# Side-chain replacements in a minibinder against MoaE

The target, molybdenum cofactor biosynthesis protein MoaE from Methanocrinis: MTGEDPYPPRRQVLIAEEGFSMDEAIEAVKRDDAGAVVAFIGTVRDDGIDSLHLETYKEAAEEELLAIREEALARFGLLEAVVIHRSGRLRIGDEIVIVACSAAHRREAFDGCRYILEELKRRASIWKKEVGPAGERWLEVGGDPAQARPGEERSHEERDGLEAG

The starting 73-residue minibinder: RRRIDVNSNGDVAELDPNGTFYFSVNGREYELTSDKSTQEALKILRVVIFLLRRGEVPSPTEPMGFRLRLLSQ

The predicted pose of the binder on its target:
């Protein structure tokens, strides 16, 4: 019995401070009843920077990643999902994140993987700082400014015909 | 003000049009503001609530800029 139980010692979600094994993450989601495994791997792109610093509040980030994973399992009928995100200093080409999902069929595995990735970018307490010859710059979600500048033609909803509420 | 779900753990806040969050942790009422976008401020709020629940005092950091005020006990 013991040697044949699904054994567990891996974590379903993890903020990895040193590095992670992509192979282990992919193996962790394989199942005999899974017809599909989909994995996304994010890497540090050379945008004229020397390094990318990832700062997290590890325990809070892992709590949110777990919640996102559980949502994806329920919504898309995934058989298993693993989310590992790096923290610390990364160089060009280093792996930032893996999101691996398994499901009976490919559509659900793709949809679940996409959901987890998009939600972690919006929700997880992970901040990215680019460090390069021009200095350091913290990135915001999507890179979009938080507020419209006064006088800019950006407030379509404020200038719609929906005036009296 | 509109009610928002802060996380999947049942934590909620009220967000006014000025970007101020109002919330309760352990029976105490708080106000949080940030110069960041609403999405970034919500990420900050998740960490702040997490820390407050554990009895820790949240402090701003370089990427996590906020002001926190205790409104009532």
């Amino acid at each position: 019995m013991t040697g044949e139980d699904p054994y567990p010692p891996r974590r379903q979600v993890l903020i990895a401070e040193e590095g992670f094994s992509m192979d282990e993450a992919i193996e962790a989601v394989k199942r005999d009843d899974a017809g599909a495994v989909v994995a996304f791997i994010g890497t540090v792109r050379d945008d004229g920077i020397d390094s990318l610093h990832l700062e997290t509040y590890k325990e809070a980030a892992e709590e949110e990643l777990l919640a996102i994973r559980e949502e994806a399992l329920a919504r898309f009928g995934l058989l298993e999902a693993v989310v590992i995100h790096r923290s610390g200093r990364l160089r060009i080409g280093d792996e930032i994140v893996i999101v691996a999902c398994s499901a009976a069929h490919r559509r659900e595995a793709f949809d679940g993987c996409r959901y987890i990735l998009e939600e972690l970018k919006r929700r997880a307490s992970i901040w990215k700082k680019e460090v390069g010859p021009a200095g350091e710059r913290w990135l915001e979600v999507g890179g979009d400014p938080a507020q419209a500048r006064p006088g800019e033609e950006r407030s379509h909803e404020e200038r719609d015909g929906l005036e009296a509420g | 003000r509109r009610r928002i779900d802060v996380n999947s753990n049942g934590d909620v806040a009220e967000l006014d049009p000025n970007g101020t969050f109002y919330f309760s942790v352990n029976g105490r009422e708080y106000e949080l503001t940030s110069d960041k976008s609403t999405q970034e401020a919500l990420k900050i709020l998740r960490v702040v609530i997490f820390l407050l629940r554990r009895g820790e005092v949240p402090s701003p950091t370089e990427p996590m800029g906020f002001r926190l005020r205790l409104l009532s006990q």

The site on MoaE combines a largely acidic helical stretch (Glu59, Ala60, Glu63, Glu64), the basic pair Arg122 and Arg123, and strands and loops bearing Tyr57, Trp127 and Trp138. The binder meets it with its first helix and the loops around its positions 8 and 63.

All structures and binding effects here are inferred by computation, not observed in experiments. Each candidate is compared with the parent sequence, the best design up to that point, and only improvements are carried forward.

## 1. S8P and E40Q

This candidate is predicted to bind less well than the parent sequence. In the parent, binder Ser8 hydrogen-bonds to target Glu71 and Arg123, and binder Glu40 to target Trp127 and the Val141 backbone. Proline lacks the hydroxyl and glutamine lacks the charge, so either could weaken these links, but the candidate has no reliable pose to inspect.

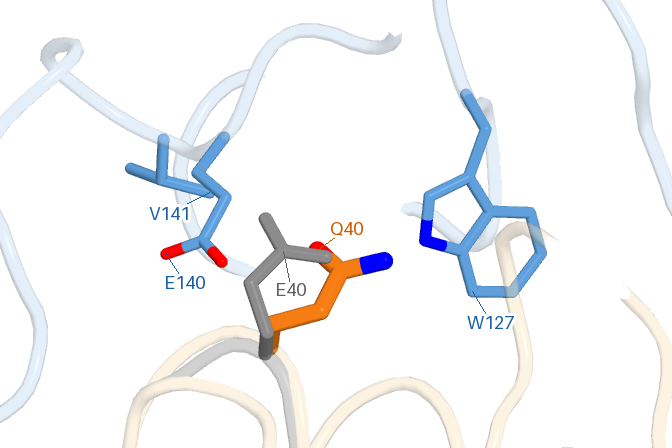
E40Q overlaid on the parent's pose, with the old side chain gray, the new one orange, and target Trp127, Glu140 and Val141 blue. In every panel, a dashed line is a polar contact in that particular model; some don't hold up in repeat predictions, and the text doesn't count them.

## 2. Q39M, F50L and E62R

These replacements should make binding weaker. Binder Phe50 lies across target Glu59, Ala60 and Glu63, whereas leucine reaches only Ala60. On the binder, Met39 settles against target Arg122, Arg62 keeps the contact with target Trp138, and Arg54 gains a salt bridge to target Glu59. Reduced coverage at position 50 may outweigh the gains, although it is not tested alone.

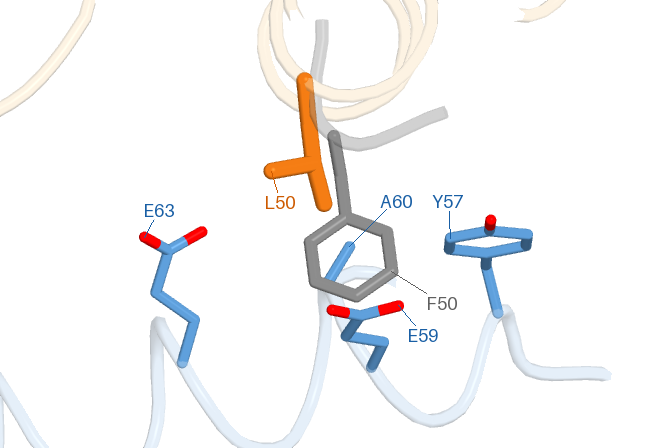
F50L beside target Tyr57, Glu59, Ala60 and Glu63.

## 3. D35Y, F50L and E62D

This candidate's affinity is estimated to be close to that of the parent sequence, which stays in place. The pose shifts, and binder Leu50 now reaches target Tyr57, Glu59 and Ala60. The shorter binder Asp62 only grazes target Trp138, and position 35 makes no lasting contact before or after. Leucine thus seems tolerable at 50 when it can cover enough surface.

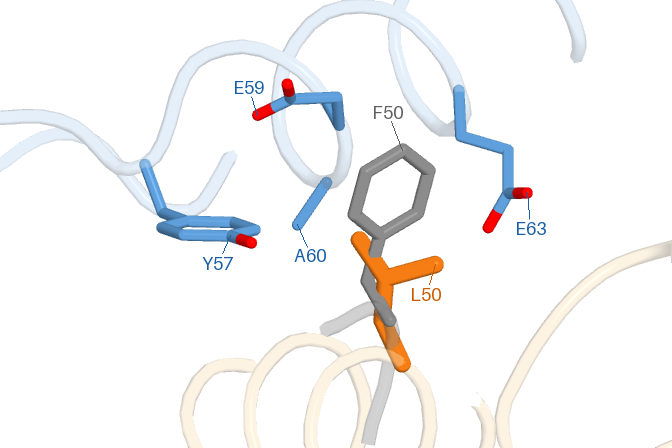
F50L with target Tyr57, Glu59, Ala60 and Glu63.

## 4. S37D, K43Y and R46W

Together these appear severely detrimental to predicted binding, and no dependable pose emerges. In the parent, binder Lys43 and Arg46 hydrogen-bond to the backbone of target Ile126 and Arg123, respectively. Bulky rings may fit poorly where these flexible chains lie, and binder Asp37 could put a negative charge near target Glu140. The effects cannot be separated.

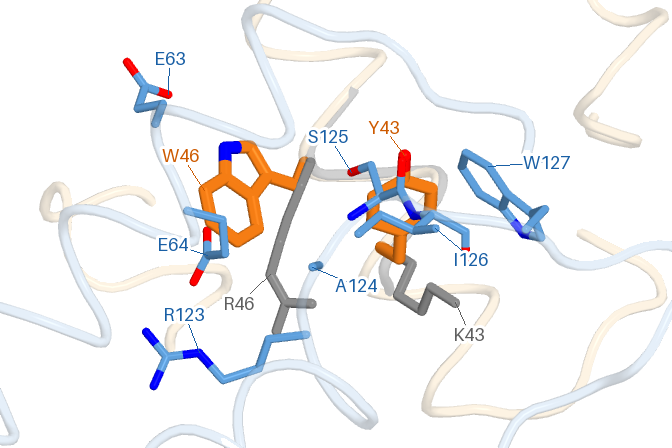
K43Y and R46W overlaid on the parent's pose, near target Arg123, Ser125, Ile126 and Trp127.

## 5. P63F

Set against the parent sequence, the P63F candidate is computed to be the superior binder and takes its place. Binder Pro63 contacts target Trp127 and Trp138. Phenylalanine keeps both, extends to target Glu55 and Tyr57, and adds a backbone hydrogen bond to Trp127. Next door, binder Glu62 gains a salt bridge to target Lys129. The likely explanation is that a broad ring suits this aromatic patch, while removing proline also frees the backbone for hydrogen bonding.

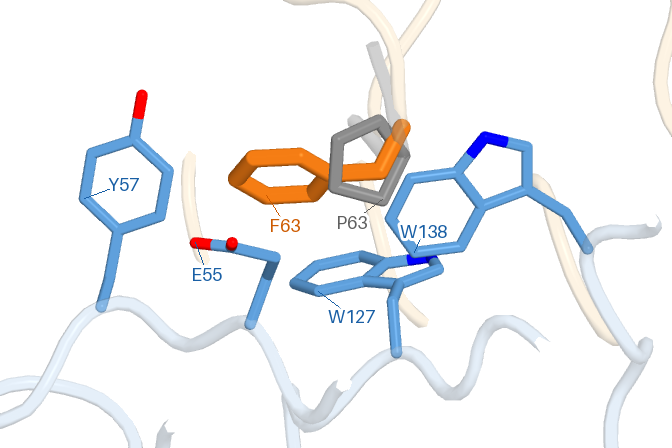
P63F among target Glu55, Tyr57, Trp127 and Trp138.

## 6. N9R, K43M and G65R

This candidate should bind more tightly, and it becomes the parent sequence. Binder Asn9 only brushes target Glu63, whereas arginine forms a salt bridge with it. Binder Met43 lies along target Ser125, Ile126, Trp127 and Val141, exchanging the lysine's hydrogen bond to Ile126 for one from its own backbone to Ser125. Methionine offers similar reach without a charge, which plausibly suits this partly nonpolar surface. Binder Ser8 trades target Glu71 for Glu64, while position 65 still makes no stable contact. No single replacement can be credited.

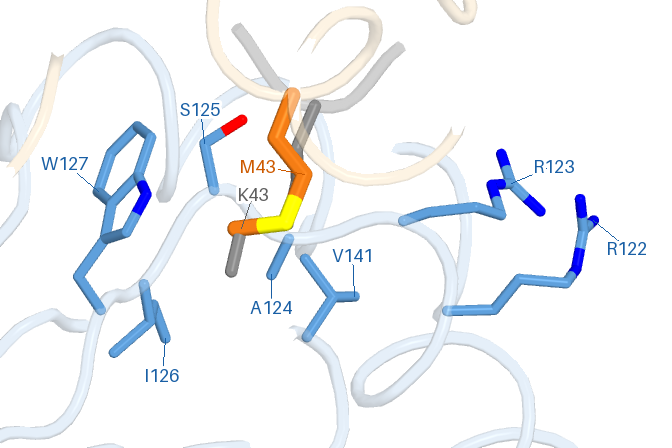
K43M beside target Ser125, Ile126, Trp127 and Val141.

## 7. F63L

Affinity with F63L is estimated to be far lower than that of the parent sequence. Binder Leu63 still contacts target Glu55, Trp127 and Trp138, but loses Tyr57 and the backbone hydrogen bond to Trp127. Binder Val47 also parts from target Trp127. Hydrophobicity alone seems insufficient here, and the ring's reach and flat shape probably matter.

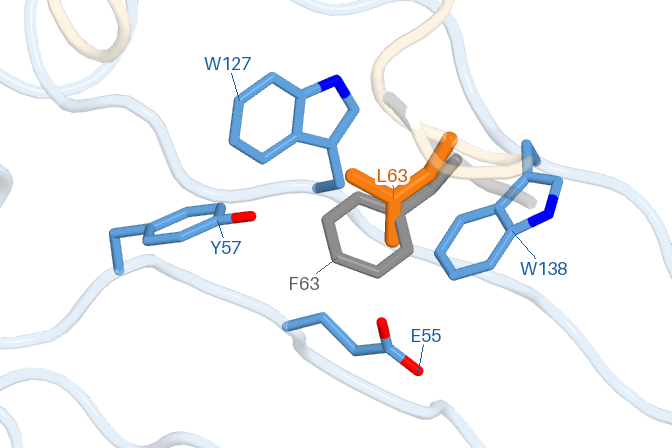
F63L among target Glu55, Tyr57, Trp127 and Trp138.

## 8. E40Y and F50S

This pair appears highly detrimental to modelled binding. Binder Tyr40 keeps the glutamate's contacts with target Trp127 and Val141, but binder Ser50 merely skims the helical surface that phenylalanine covers. The pose shifts, and binder Phe63 loses target Tyr57 and its hydrogen bond to Trp127. The small, polar serine is the likelier cause, though tyrosine may contribute.

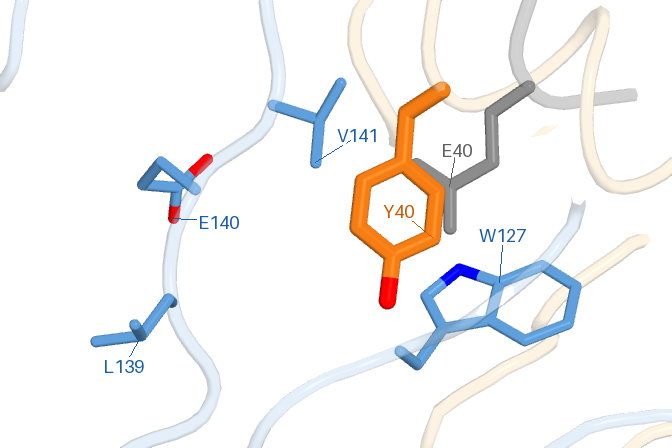
E40Y near target Trp127, Leu139, Glu140 and Val141.

## 9. Q39F, E40K and R46Y

Against the parent sequence, this candidate's predicted binding is greatly inferior, and it finds no convincing pose. In the parent, binder Gln39 rests on target Val141, while binder Glu40 and Arg46 hydrogen-bond to target Trp127 and the Arg123 backbone, respectively. Lysine cannot accept a hydrogen bond as glutamate does, and the new rings may crowd the interface. Any of these could be responsible.

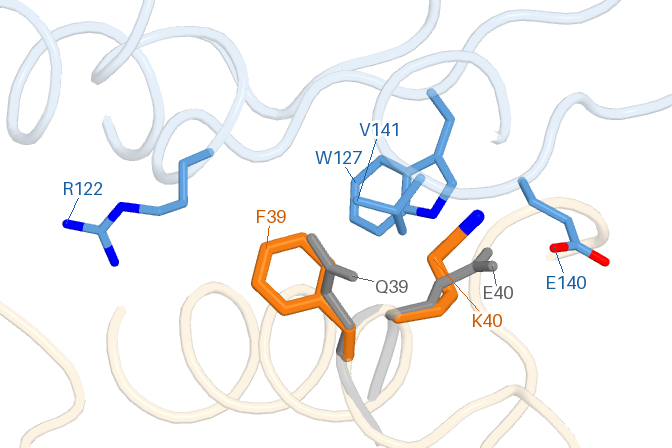
Q39F and E40K overlaid on the parent's pose, near target Arg122, Trp127, Glu140 and Val141.

## 10. M64Y

The M64Y candidate should bind much less tightly. Binder Met64 contacts both target Tyr57 and Trp127, while tyrosine keeps only Trp127. The pose moves, and neighboring binder Phe63 loses Tyr57 too. A flexible chain may fit here in a way that a rigid ring cannot.

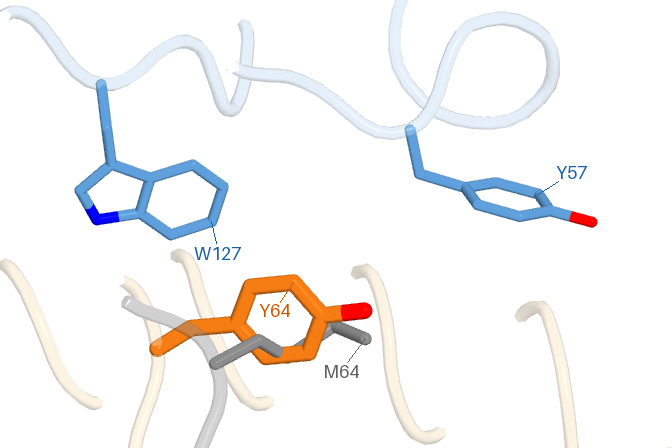
M64Y beside target Tyr57 and Trp127.

## 11. I44W, F50D and L51W

This candidate's affinity is estimated to be far lower, with no trustworthy pose. Binder Asp50 would bring a negative charge to where phenylalanine lies against target Glu59 and Glu63, which is probably unfavorable. The tryptophans also add considerable bulk, replacing binder Ile44 at the edge of target Trp127 and binder Leu51 against target Tyr57.

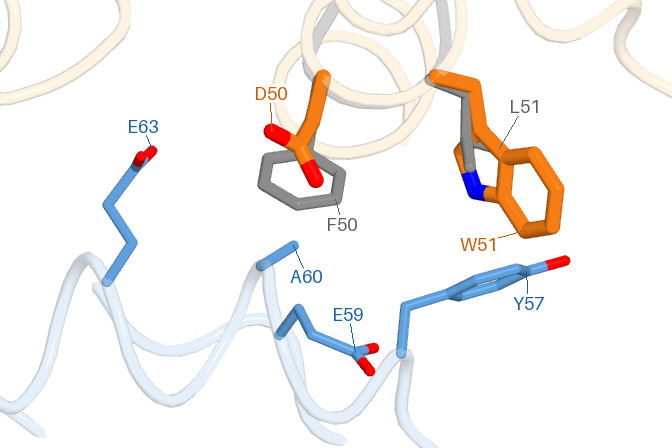
F50D and L51W overlaid on the parent's pose, near target Tyr57, Glu59, Ala60 and Glu63.

## 12. S8H and F63N

These replacements appear very damaging to predicted binding. In a shifted pose, binder His8 loses the serine's hydrogen bonds to target Glu64 and Arg123. Binder Asn63 keeps the backbone bond to target Trp127 and adds a hydrogen bond to Glu55, but misses Tyr57, as leucine does. Polar contacts may be a poor substitute for the ring, although the change at position 8 clouds the comparison.

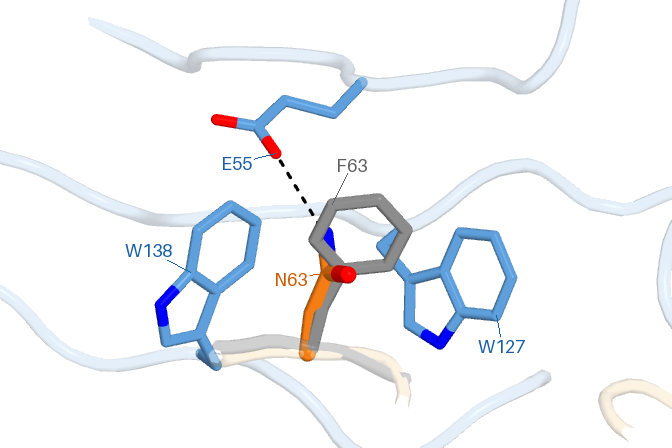
F63N with target Glu55, Trp127 and Trp138, the parent binder overlaid on the new pose.

## 13. Q39E and F50W

Compared with the parent sequence, this candidate is computed to bind better, and both replacements are carried forward. Binder Trp50 keeps target Glu59 and Ala60 and exchanges Glu63 for Tyr57. At binder position 39, the contact moves from target Val141 to Gly142. The larger ring plausibly helps by joining the helical surface to the aromatic patch, but its contribution is not isolated.

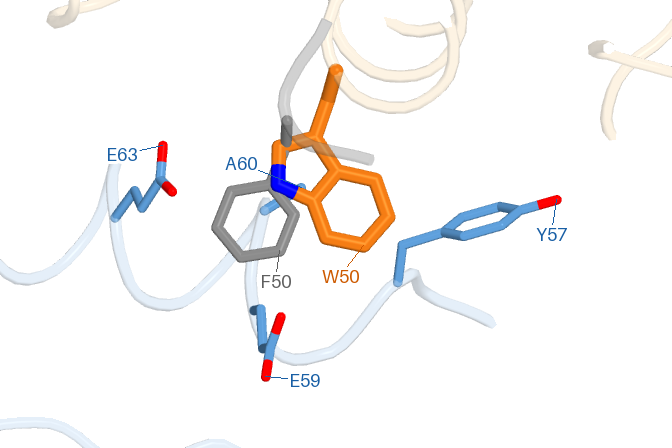
F50W beside target Tyr57, Glu59, Ala60 and Glu63.

## 14. E39D, L51Q and M64F

This candidate should bind far more weakly. Binder Asp39 loses target Gly142, and polar binder Gln51 scarcely reaches target Tyr57, where leucine rests. Binder Phe64 keeps the methionine's contacts with target Tyr57 and Trp127, yet the pose shifts and binder Trp50 leaves Tyr57. Looser packing around that tyrosine is a reasonable explanation, without singling out one replacement.

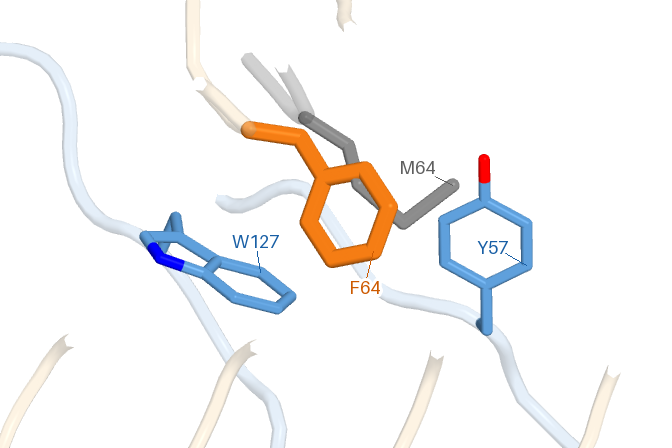
M64F beside target Tyr57 and Trp127.

## 15. V47L

Affinity with V47L is estimated to be much lower than that of the parent sequence. Binder Leu47 contacts target Tyr57 and Trp127 just as valine does, so the local contacts do not explain the drop. The pose shifts, however, and binder Ser8 loses its hydrogen bonds to target Glu64 and Arg123. The longer side chain may wedge the helix out of position.

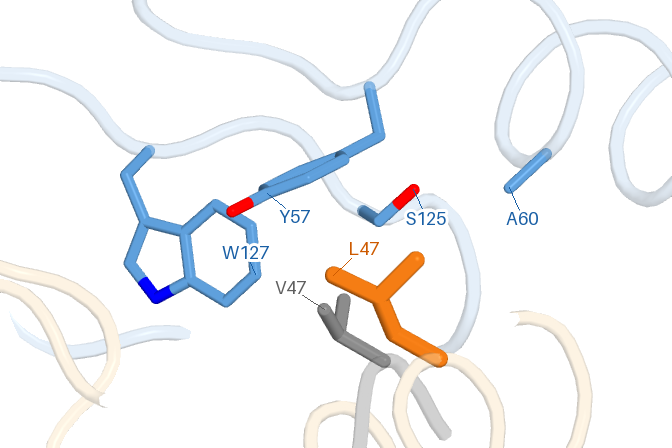
V47L near target Tyr57, Ala60, Ser125 and Trp127.

## 16. R46E

R46E appears strongly detrimental to predicted binding, leaving no credible pose. Binder Arg46 lies against target Arg123 and hydrogen-bonds to the backbone of Arg122 and Arg123. An acid might seem a natural partner for these arginines, but glutamate cannot donate hydrogen bonds to backbone carbonyls, and nearby target Glu64 may repel it.

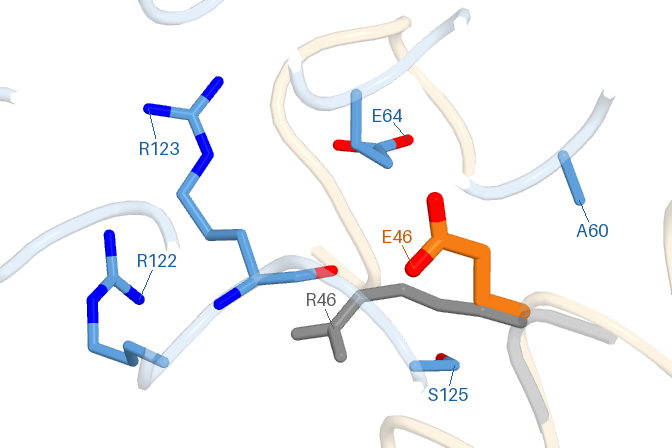
R46E overlaid on the parent's pose, near target Glu64, Arg122, Arg123 and Ser125.

## The final design and what MoaE favors

The best design is candidate 13: RRRIDVNSRGDVAELDPNGTFYFSVNGREYELTSDKSTEEALMILRVVIWLLRRGEVPSPTEFMRFRLRLLSQ

It carries N9R, Q39E, K43M, F50W, P63F and G65R. Its modelled interface is confident, and it is predicted to bind far better than the start.

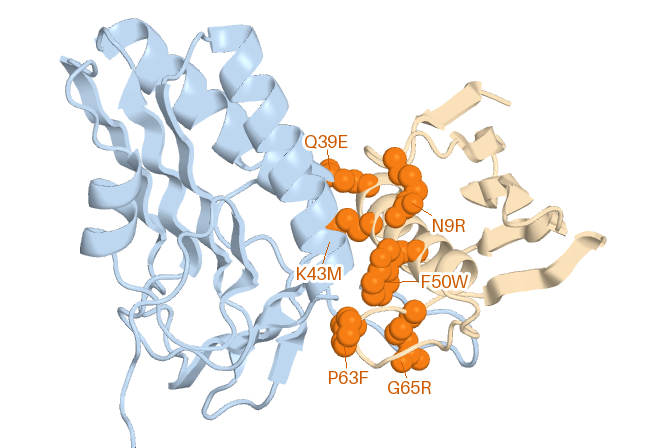
The final complex, with the target pale blue, the binder pale orange, and side chains that differ from the start as orange spheres.

The predictions favor a close nonpolar fit around target Tyr57 and Trp127. The clearest preferences, each tested alone, are binder Phe63 for aromatic reach, Val47 for compactness, Met64 for flexibility, and Arg46 for hydrogen bonds to the target backbone.

Replacements made in combination give weaker support to a large hydrophobic side chain at binder position 50, preferably tryptophan, with methionine at 43 and leucine at 51. Around this core, they favor keeping binder Ser8 and Glu40 as hydrogen-bonding partners and Arg9 opposite target Glu63.

The predictions argue against small polar or acidic residues at binder position 50, an acid or a ring at 46, extra bulk at 47, a ring at 64, and giving up the ring at 63.